# Reading a nanobody interface on a cupin-domain protein

## The starting design and how it sits

The target is a cupin domain-containing protein from Propionibacteriales, possibly just one domain of it. Cupins are known for their compact β-barrel fold. The binder is a nanobody, a single antibody domain with three variable loops (CDR1 to CDR3) on a conserved framework. Every structure and every effect on binding described here was computed; none was measured at the bench. Both chains are numbered sequentially, not by an antibody scheme.

Target sequence: MSPAATRVLDTAAPVPTAPLDPGTVLAGAPAAGSRALAAVSGVEVGVWEMTPGTATDVEVDEVFVVLSGAASVTFDDGEQVELGPGSVVRLRAGEHTTWVVHETIRKIYVA

Starting binder sequence: DVQLVESGGGLVQPGGSLRLSCAASESDFSENLMAWYRQGPGEQRELVAVIGASGKAWYADSVKGRFTISRDNAKNMVYLLMSNLRPEDTAVYYCNRRGGQPWGQGTQVTVSS

Co-folded model of the target and the binder:
Amino acid sequence: MSPAATRVLDTAAPVPTAPLDPGTVLAGAPAAGSRALAAVSGVEVGVWEMTPGTATDVEVDEVFVVLSGAASVTFDDGEQVELGPGSVVRLRAGEHTTWVVHETIRKIYVA
Amino acid sequence: DVQLVESGGGLVQPGGSLRLSCAASESDFSENLMAWYRQGPGEQRELVAVIGASGKAWYADSVKGRFTISRDNAKNMVYLLMSNLRPEDTAVYYCNRRGGQPWGQGTQVTVSS
């Protein structure tokens, strides 16, 4: 079985990260990145990581599950959610978010 | 390492059309969700359109019916066909993959009466 055909997706593999766009950073020096693991019926399944810091983002339609880390996310409507291992969150395309990451957050996403 | 190069911007009159292009490296393209964003003067970057690996598209309400996102996996290209342009569409347009860094320089679209 080739690596591309592996049944068990490696969610622990290092995610290549780079410093976030300075225009989005409000505090610290966070870095982020993602790694696609599979496409299932045209839907991307992957892993995303962000290191400690505060940054804004514009979201796409997505569901994610947090594997590790700690963060809070504030949405356009003012709702704030606390994230830790096991958190499952739905994001809607076009939402502006503010992420405050306390411990490097790693999540599986489906988008 | 992803290299995304936006092109096709320019000056256009209201009601006009432009086609933006995004050249992407092969490693990011066929399995990745790709998107166009824009940022006007003094504004936050906003999501304009998204195209999934299957070719399924999403559009922001402000552009729905006027813009069309498409992809050509054989050429590693993403396109944004913009029609019936308005002054409010004036912005620097960027393409990127989901969660991608770094951002390209973008391509300027200016719609002036």

The starting design was modelled lying partly on its side, so framework residues shared the work with the loops. The binder's Arg45 formed a salt bridge with the target's Asp21, Gln44 packed against His96, and Leu47 lay on Val60, Ala93 and Gly94. In CDR2, Trp58 covered Ala93 and Ala53 touched Gly42. Leu33 of CDR1 packed on Ala111, and its backbone hydrogen-bonded to Glu44. In CDR3, Arg97 hydrogen-bonded to Ser34, while Arg98 paired with Glu62 and packed on Tyr109, despite having the like-charged Lys107 nearby.

## The CDR1 and CDR2 side

The first design combined aspartate 28 to threonine in CDR1 with serine 54 to asparagine in CDR2. For this variant, the predicted strength of binding grew, and it became the template. Residue 28 had no lasting target contact before or after. At 54, serine had only grazed the target's Gly42, whereas asparagine packed against it, perhaps because its side chain is larger. The two substitutions were not separated.

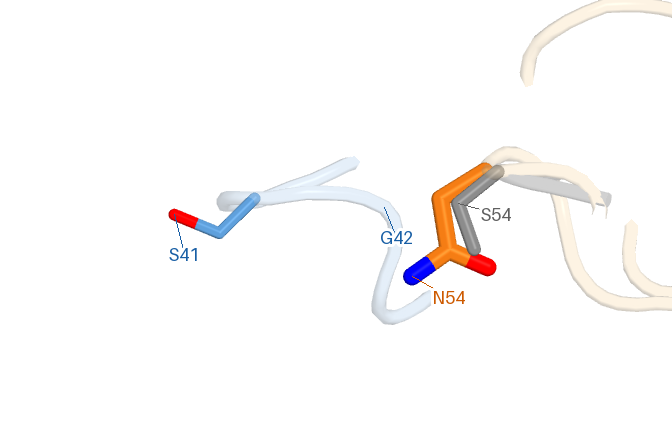
Close-up of serine 54 to asparagine near the target's Ser41 and Gly42, with the old side chain in gray, the new one in orange and the target's residues in blue. Only one of the repeated predictions is pictured each time, with dashes for its possible hydrogen bonds; the discussion ignores those that don't recur across predictions.

Next came alanine 53 to serine with tryptophan 58 to phenylalanine, both in CDR2. Versus the template, this variant was probably much the weaker binder, by prediction, and it was dropped. Ser53 touched Ala39 and Gly42 only lightly, where alanine had packed on Gly42. Phe58 still covered Ala93, so the listed contacts hardly explain so large a loss. Phenylalanine's smaller aromatic surface may have mattered.

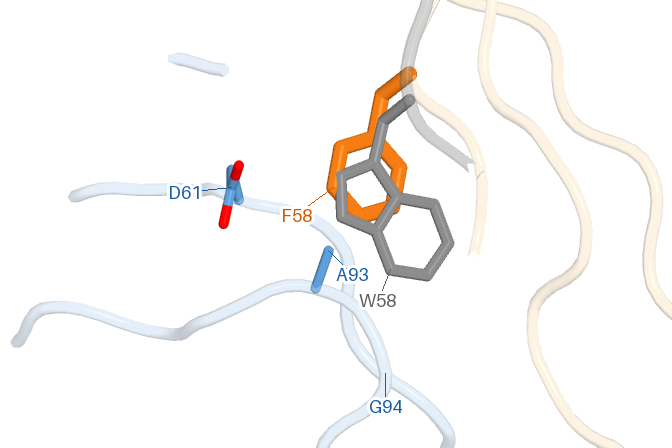
Close-up of tryptophan 58 to phenylalanine, with the target's Asp61, Ala93 and Gly94.

Another design paired leucine 33 to isoleucine in CDR1 with valine 50 to phenylalanine in CDR2. Versus the template, it was predicted to bind far worse, and the template stood. Leu33 had packed on Ala111, with its backbone hydrogen-bonded to Glu44; Val50 had made slight contact with Val60. The model could not place the new interface reliably. Phenylalanine's extra bulk at 50 is one plausible cause, but the pair leaves the blame unassigned.

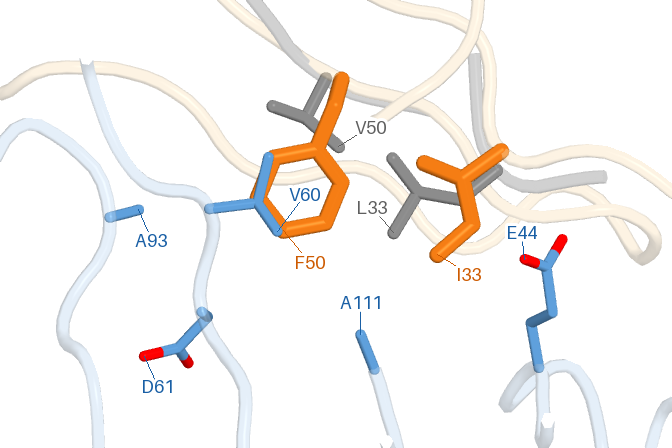
Close-up of leucine 33 to isoleucine and valine 50 to phenylalanine, with the target's Glu44, Val60, Asp61, Ala93 and Ala111.

Asparagine 54 was then returned to serine, together with tryptophan 58 to tyrosine. The flag on this pair was a possible affinity loss, predicted to be large, and neither change was kept. Before it, Asn54 had packed on Gly42 and Trp58 on Ala93; afterwards no trustworthy placement emerged. Tyrosine is aromatic but smaller than tryptophan, so a poorer cover over Ala93 may have contributed, alongside the loss of asparagine.

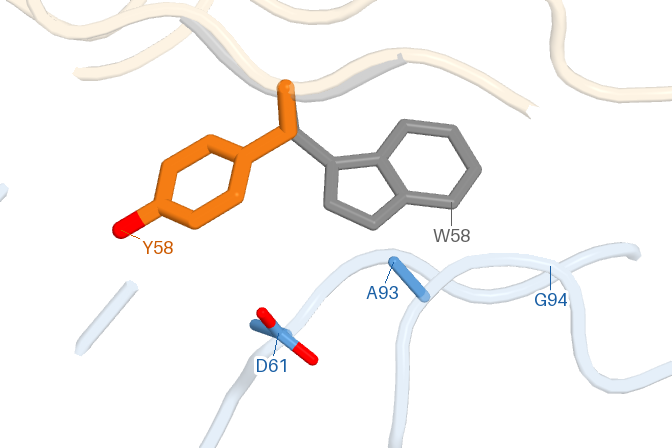
Close-up of tryptophan 58 to tyrosine, the variant laid onto the earlier design's pose, with the target's Asp61, Ala93 and Gly94.

## The CDR3 arginines and their surroundings

Arginine 98 to glutamine was tried alone. It was likely a serious setback according to the prediction, and the template was unchanged. Arg98 had formed a salt bridge with Glu62, packed on Tyr109 and hydrogen-bonded to Ser34 through its backbone. Glutamine is polar but uncharged, so it cannot replace that salt bridge, which probably explains at least part of the loss. The variant's own pose was unreliable.

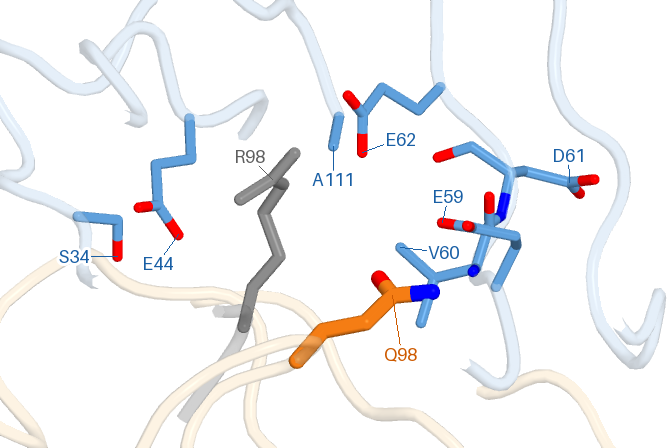
Close-up of arginine 98 to glutamine, the variant laid onto the earlier design's pose, with the target's Ser34, Glu44, Glu59, Val60, Asp61, Glu62 and Ala111.

The following design joined asparagine 32 to lysine in CDR1 with asparagine 54 to histidine in CDR2. Predicted binding to the target, given both substitutions, dropped sharply, so they were set aside. Asn32 had grazed Ala36 and Glu44, and Asn54 had packed on Gly42. A lysine near Glu44 looks reasonable on charge alone, and with no dependable pose the contacts offer no explanation.

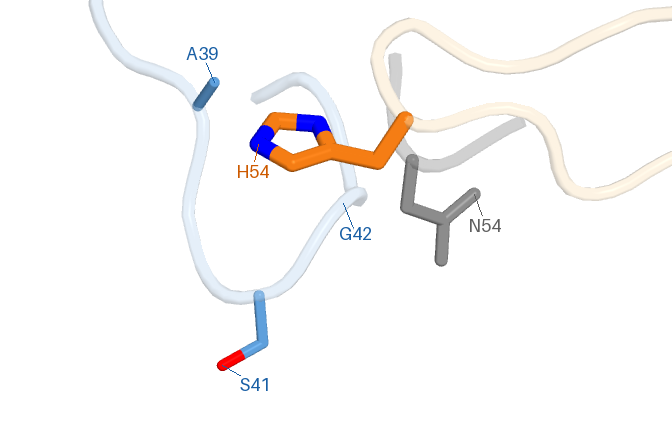
Close-up of asparagine 54 to histidine, with the target's Ala39, Ser41 and Gly42.

Leucine 33 to asparagine was tested with glutamine 101 to tyrosine, in CDR1 and CDR3 respectively. For this variant, the predicted strength of binding shrank greatly, and the template remained in place. Leu33 had packed on Ala111, and Gln101 on Leu20. Asparagine puts a polar group where a greasy one had met alanine, a likely cost, though Tyr101 may share the blame. The new contacts could not be modelled with confidence.

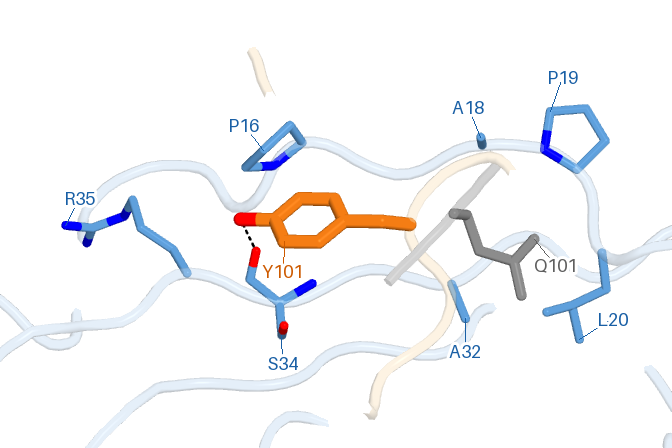
Close-up of glutamine 101 to tyrosine, with the target's Pro16, Ala18, Pro19, Leu20, Ala32, Ser34 and Arg35.

Arginine 98 to asparagine was another single substitution. Versus the template, the variant was probably a far weaker binder, again by prediction, and it went no further. The same contacts were at stake: the salt bridge with Glu62, the packing on Tyr109 and the backbone bond to Ser34. Asparagine is shorter as well as neutral, so it could not restore the charge pairing. Its pose was uncertain too.

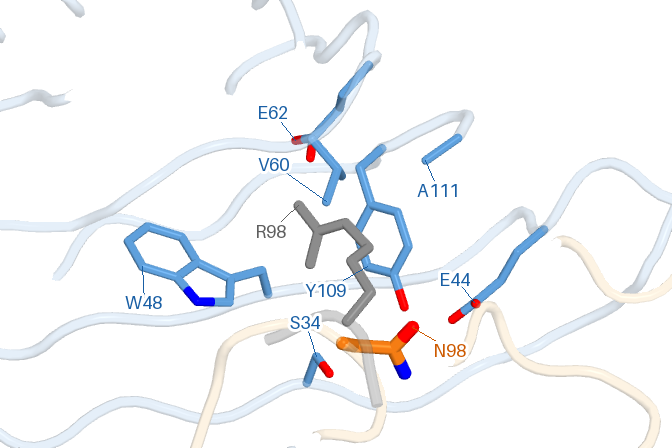
Close-up of arginine 98 to asparagine, the variant laid onto the earlier design's pose, with the target's Ser34, Glu44, Trp48, Val60, Glu62, Tyr109 and Ala111.

Arginine 97 to glutamate came with arginine 98 to lysine. Versus the template, the pair was predicted to bind much worse, and both arginines were retained. Arg97 had hydrogen-bonded to Ser34, including its backbone, while Arg98 had paired with Glu62. Lysine keeps the positive charge at 98, so the charge reversal at 97 may be what hurt, but the pair cannot settle it and the pose was not reliable.

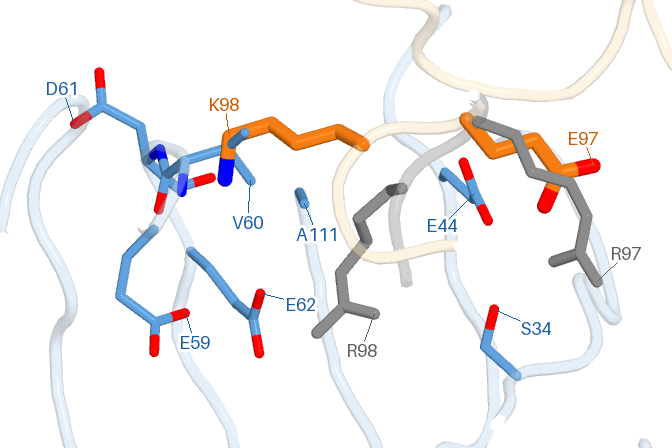
Close-up of arginine 97 to glutamate and arginine 98 to lysine, the variant laid onto the earlier design's pose, with the target's Ser34, Glu44, Glu59, Val60, Asp61, Glu62 and Ala111.

## Position 99 and its neighbours

Glycine 99 to histidine, in CDR3, was made alone. The flag on it was a possible affinity gain, a plain one by prediction, and the variant became the new template. Glycine had only brushed Gly33, Ser34 and Trp48. His99 packed on Ser34, Trp48 and Tyr109 and hydrogen-bonded to Trp48, Glu62 and Lys107, with a further backbone bond to Ser34. An aromatic, polar side chain suits such mixed surroundings. Arg98 also gained a salt bridge with Glu59, and Asn32 now bonded to Glu44, while Leu33 and Asn54 lost their earlier contacts.

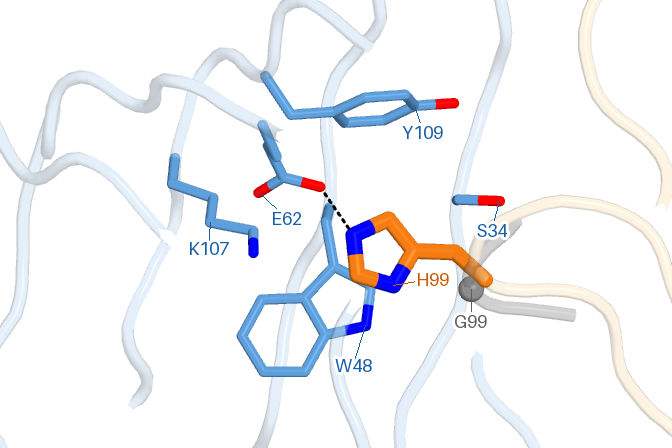
Close-up of glycine 99 to histidine, with the target's Ser34, Trp48, Glu62, Lys107 and Tyr109.

Alanine 53 to serine returned, this time alone. It was likely a wash by prediction, and the template kept its alanine. Packing on Gly42 gave way to a side-chain hydrogen bond to that residue's backbone, perhaps an even trade. The result, though on a later template, shifts some suspicion for the earlier paired loss towards Phe58.

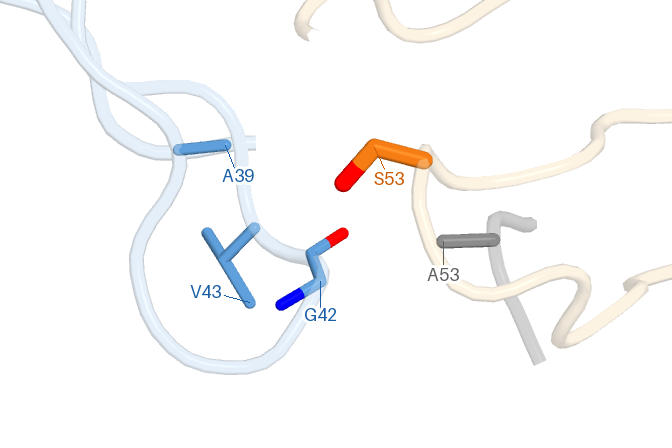
Close-up of alanine 53 to serine, with the target's Ala39, Gly42 and Val43.

Histidine 99 to leucine was combined with glutamine 101 to arginine. Predicted binding, given both CDR3 substitutions, dropped heavily, and the template held. The pose shifted: Leu99 packed on Leu20 and Asp57, with a backbone bond to Trp48, and Arg101 found no lasting contact where Gln101 had bonded to the backbones of Ala18 and Ala32. Leucine's side chain cannot hydrogen-bond as histidine's did, a probable part of the loss.

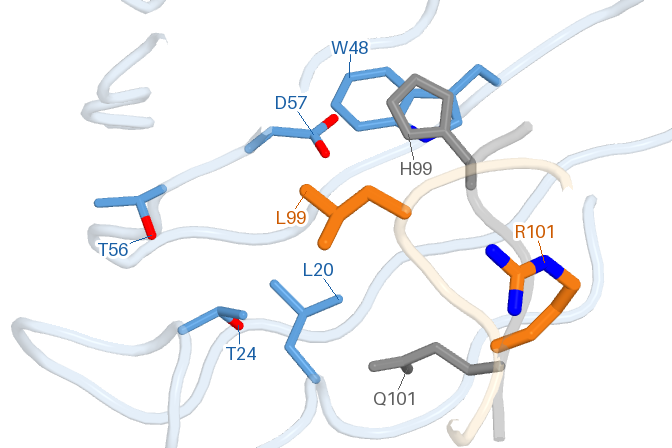
Close-up of histidine 99 to leucine and glutamine 101 to arginine, the old binder laid onto the new pose, with the target's Leu20, Thr24, Trp48, Thr56 and Asp57.

Arginine 98 to threonine was paired with histidine 99 to tyrosine. For this variant, the predicted strength of binding shrank by a wide margin, leaving the template as it was. Tyr99 still packed on Ser34, Trp48 and Tyr109 and bonded to Glu62. Thr98 kept only packing on Val60, losing the salt bridges with Glu59 and Glu62. That missing charge is the likelier culprit, though the pair does not prove it.

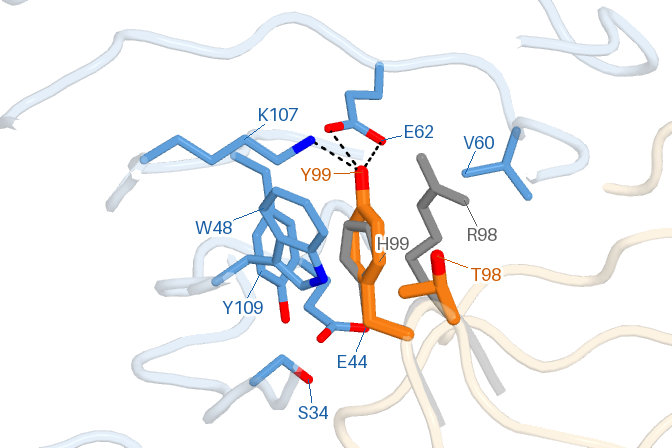
Close-up of arginine 98 to threonine and histidine 99 to tyrosine, with the target's Ser34, Glu44, Trp48, Val60, Glu62, Lys107 and Tyr109.

Back in CDR1, asparagine 32 to histidine was joined by leucine 33 to phenylalanine. Versus the template, this variant was probably a much weaker binder, as computed, and was discarded. Asn32 had bonded to and packed on Glu44, and Leu33 had packed on Val60. Phenylalanine's greater bulk may have been hard to fit, but no reliable pose was available to show it.

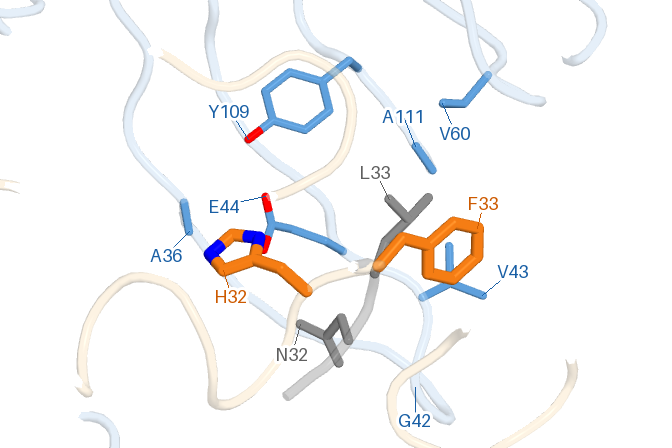
Close-up of asparagine 32 to histidine and leucine 33 to phenylalanine, the variant laid onto the earlier design's pose, with the target's Ala36, Gly42, Val43, Glu44, Val60, Tyr109 and Ala111.

Histidine 99 to isoleucine was a clean single test. Versus the template, it was predicted to bind far worse, and histidine stayed. Isoleucine packed only on Trp48, and the pose shifted. Leu33 and Asn54 recovered earlier contacts, yet this did not compensate. Losing histidine's polar contacts with Glu62 and Lys107 is the simplest explanation.

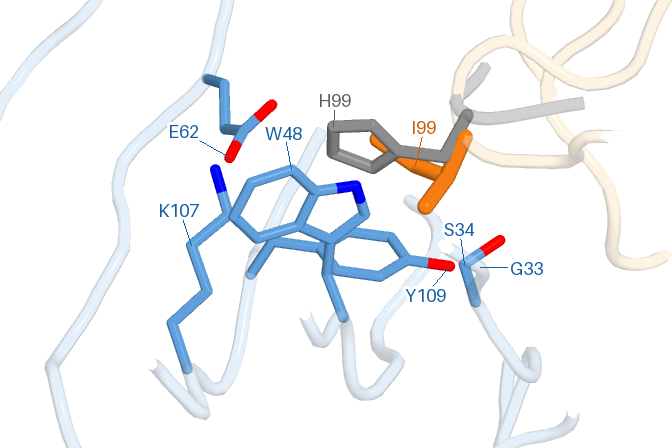
Close-up of histidine 99 to isoleucine, with the target's Gly33, Ser34, Trp48, Glu62, Lys107 and Tyr109.

Histidine 99 to threonine was made with glutamine 101 to arginine. The flag on this pair was a possible affinity loss, predicted to be large, so the template carried on. Thr99 met only Asp57, Arg101 made no lasting contact, and the pose moved again. Threonine is probably too small to replace histidine's broad packing, although Arg101 clouds the reading.

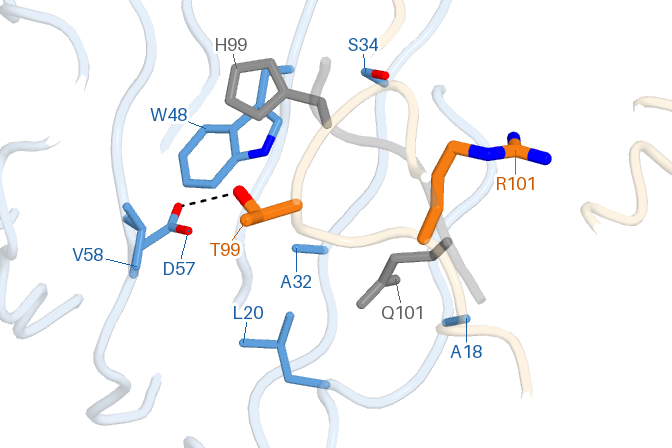
Close-up of histidine 99 to threonine and glutamine 101 to arginine, with the target's Ala18, Leu20, Ala32, Ser34, Trp48, Asp57 and Val58.

Arginine 98 to histidine was combined with histidine 99 to arginine. The exchange was likely a setback, a plain one by prediction, and the template was kept. His98 packed on Val60, Tyr109 and Ala111 and bonded to Glu62; Arg99 made salt bridges with Asp57, Glu59 and Glu62. These contacts look favourable, so they do not explain the loss, though Arg99 lying close to the like-charged Lys107 may have cost something.

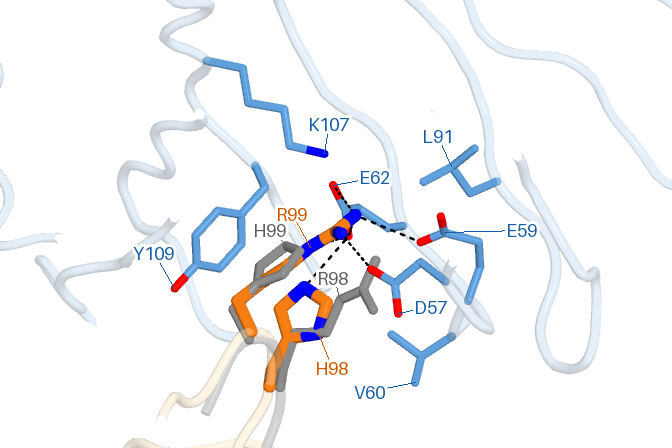
Close-up of arginine 98 to histidine and histidine 99 to arginine, with the target's Asp57, Glu59, Val60, Glu62, Leu91, Lys107 and Tyr109.

## Positions 31 and 54

Glutamate 31 to isoleucine in CDR1 was combined with asparagine 54 to histidine in CDR2. Predicted binding to the target, given both substitutions, rose plainly, and this design replaced the template. Glu31 had made no lasting contact; Ile31 packed on Ala36, Ala38 and Ala39, a natural match of apolar surfaces. His54 packed on Ser41 and Gly42 and bonded to Gly42's backbone, where Asn54 had lost its hold. Leu33 regained its bond to Glu44 and its packing on Ala111. The gain cannot be divided between the two.

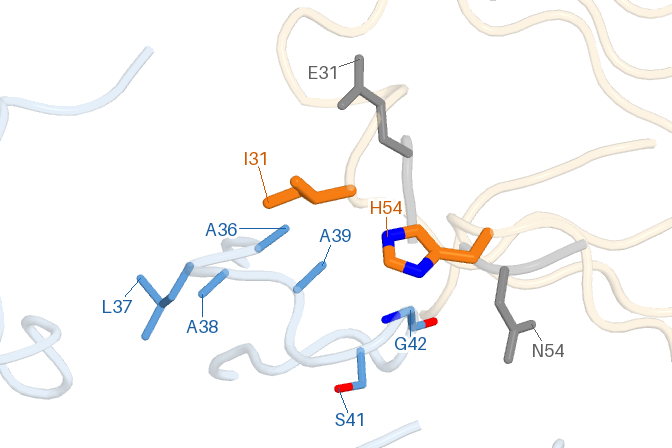
Close-up of glutamate 31 to isoleucine and asparagine 54 to histidine, the old binder laid onto the new pose, with the target's Ala36, Leu37, Ala38, Ala39, Ser41 and Gly42.

## The final complex

This last template was the best design overall, and its binding was predicted to be far better than the start's. It differs at four positions, with Thr28, Ile31, His54 and His99, and its modelled interface is confident.

Final binder sequence: DVQLVESGGGLVQPGGSLRLSCAASESTFSINLMAWYRQGPGEQRELVAVIGAHGKAWYADSVKGRFTISRDNAKNMVYLLMSNLRPEDTAVYYCNRRHGQPWGQGTQVTVSS

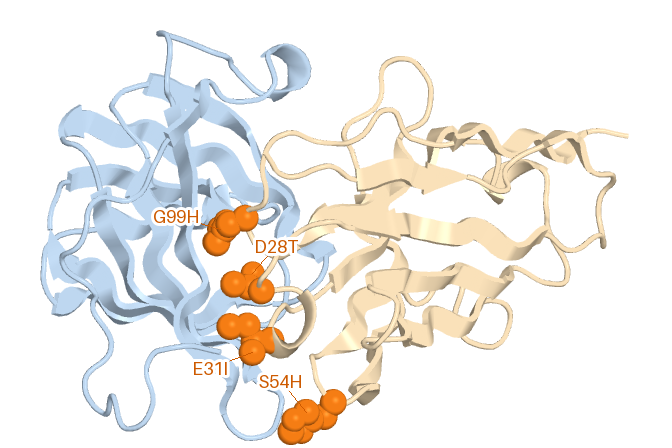
The whole final complex, with the target in pale blue, the binder in pale orange and the side chains that differ from the start as orange spheres.

## What this target wants from a binder

The predictions favor a positive arginine at 98, facing the target's Glu59 and Glu62. Neutral glutamine and asparagine each failed alone; lysine, threonine and histidine also lost, but always with a partner change. Next to it, they favor histidine at 99, which can pack on Trp48 and Tyr109 while bonding to polar neighbours. Isoleucine failed there alone, and leucine, threonine, tyrosine and arginine failed in pairs.

Near the target's alanine-rich strand, an apolar side chain at 31 looks useful, and a histidine at 54 can reach Gly42. Both rest on one shared success, and His54 had earlier failed beside Lys32. Keeping Trp58 over Ala93 and Leu33 near Val60 and Ala111 is the safer choice, since every replacement lost, though never in isolation. Position 53 seems more forgiving: serine alone was neutral.

Gln101 and Arg97 also deserve caution, as their replacements appeared only in losing pairs. The framework contacts, including Arg45 with Asp21, were never tested, so their importance is inferred from the model alone. Above all, the predictions warn against giving up positive charge at 98 or trading histidine 99 for a purely greasy side chain.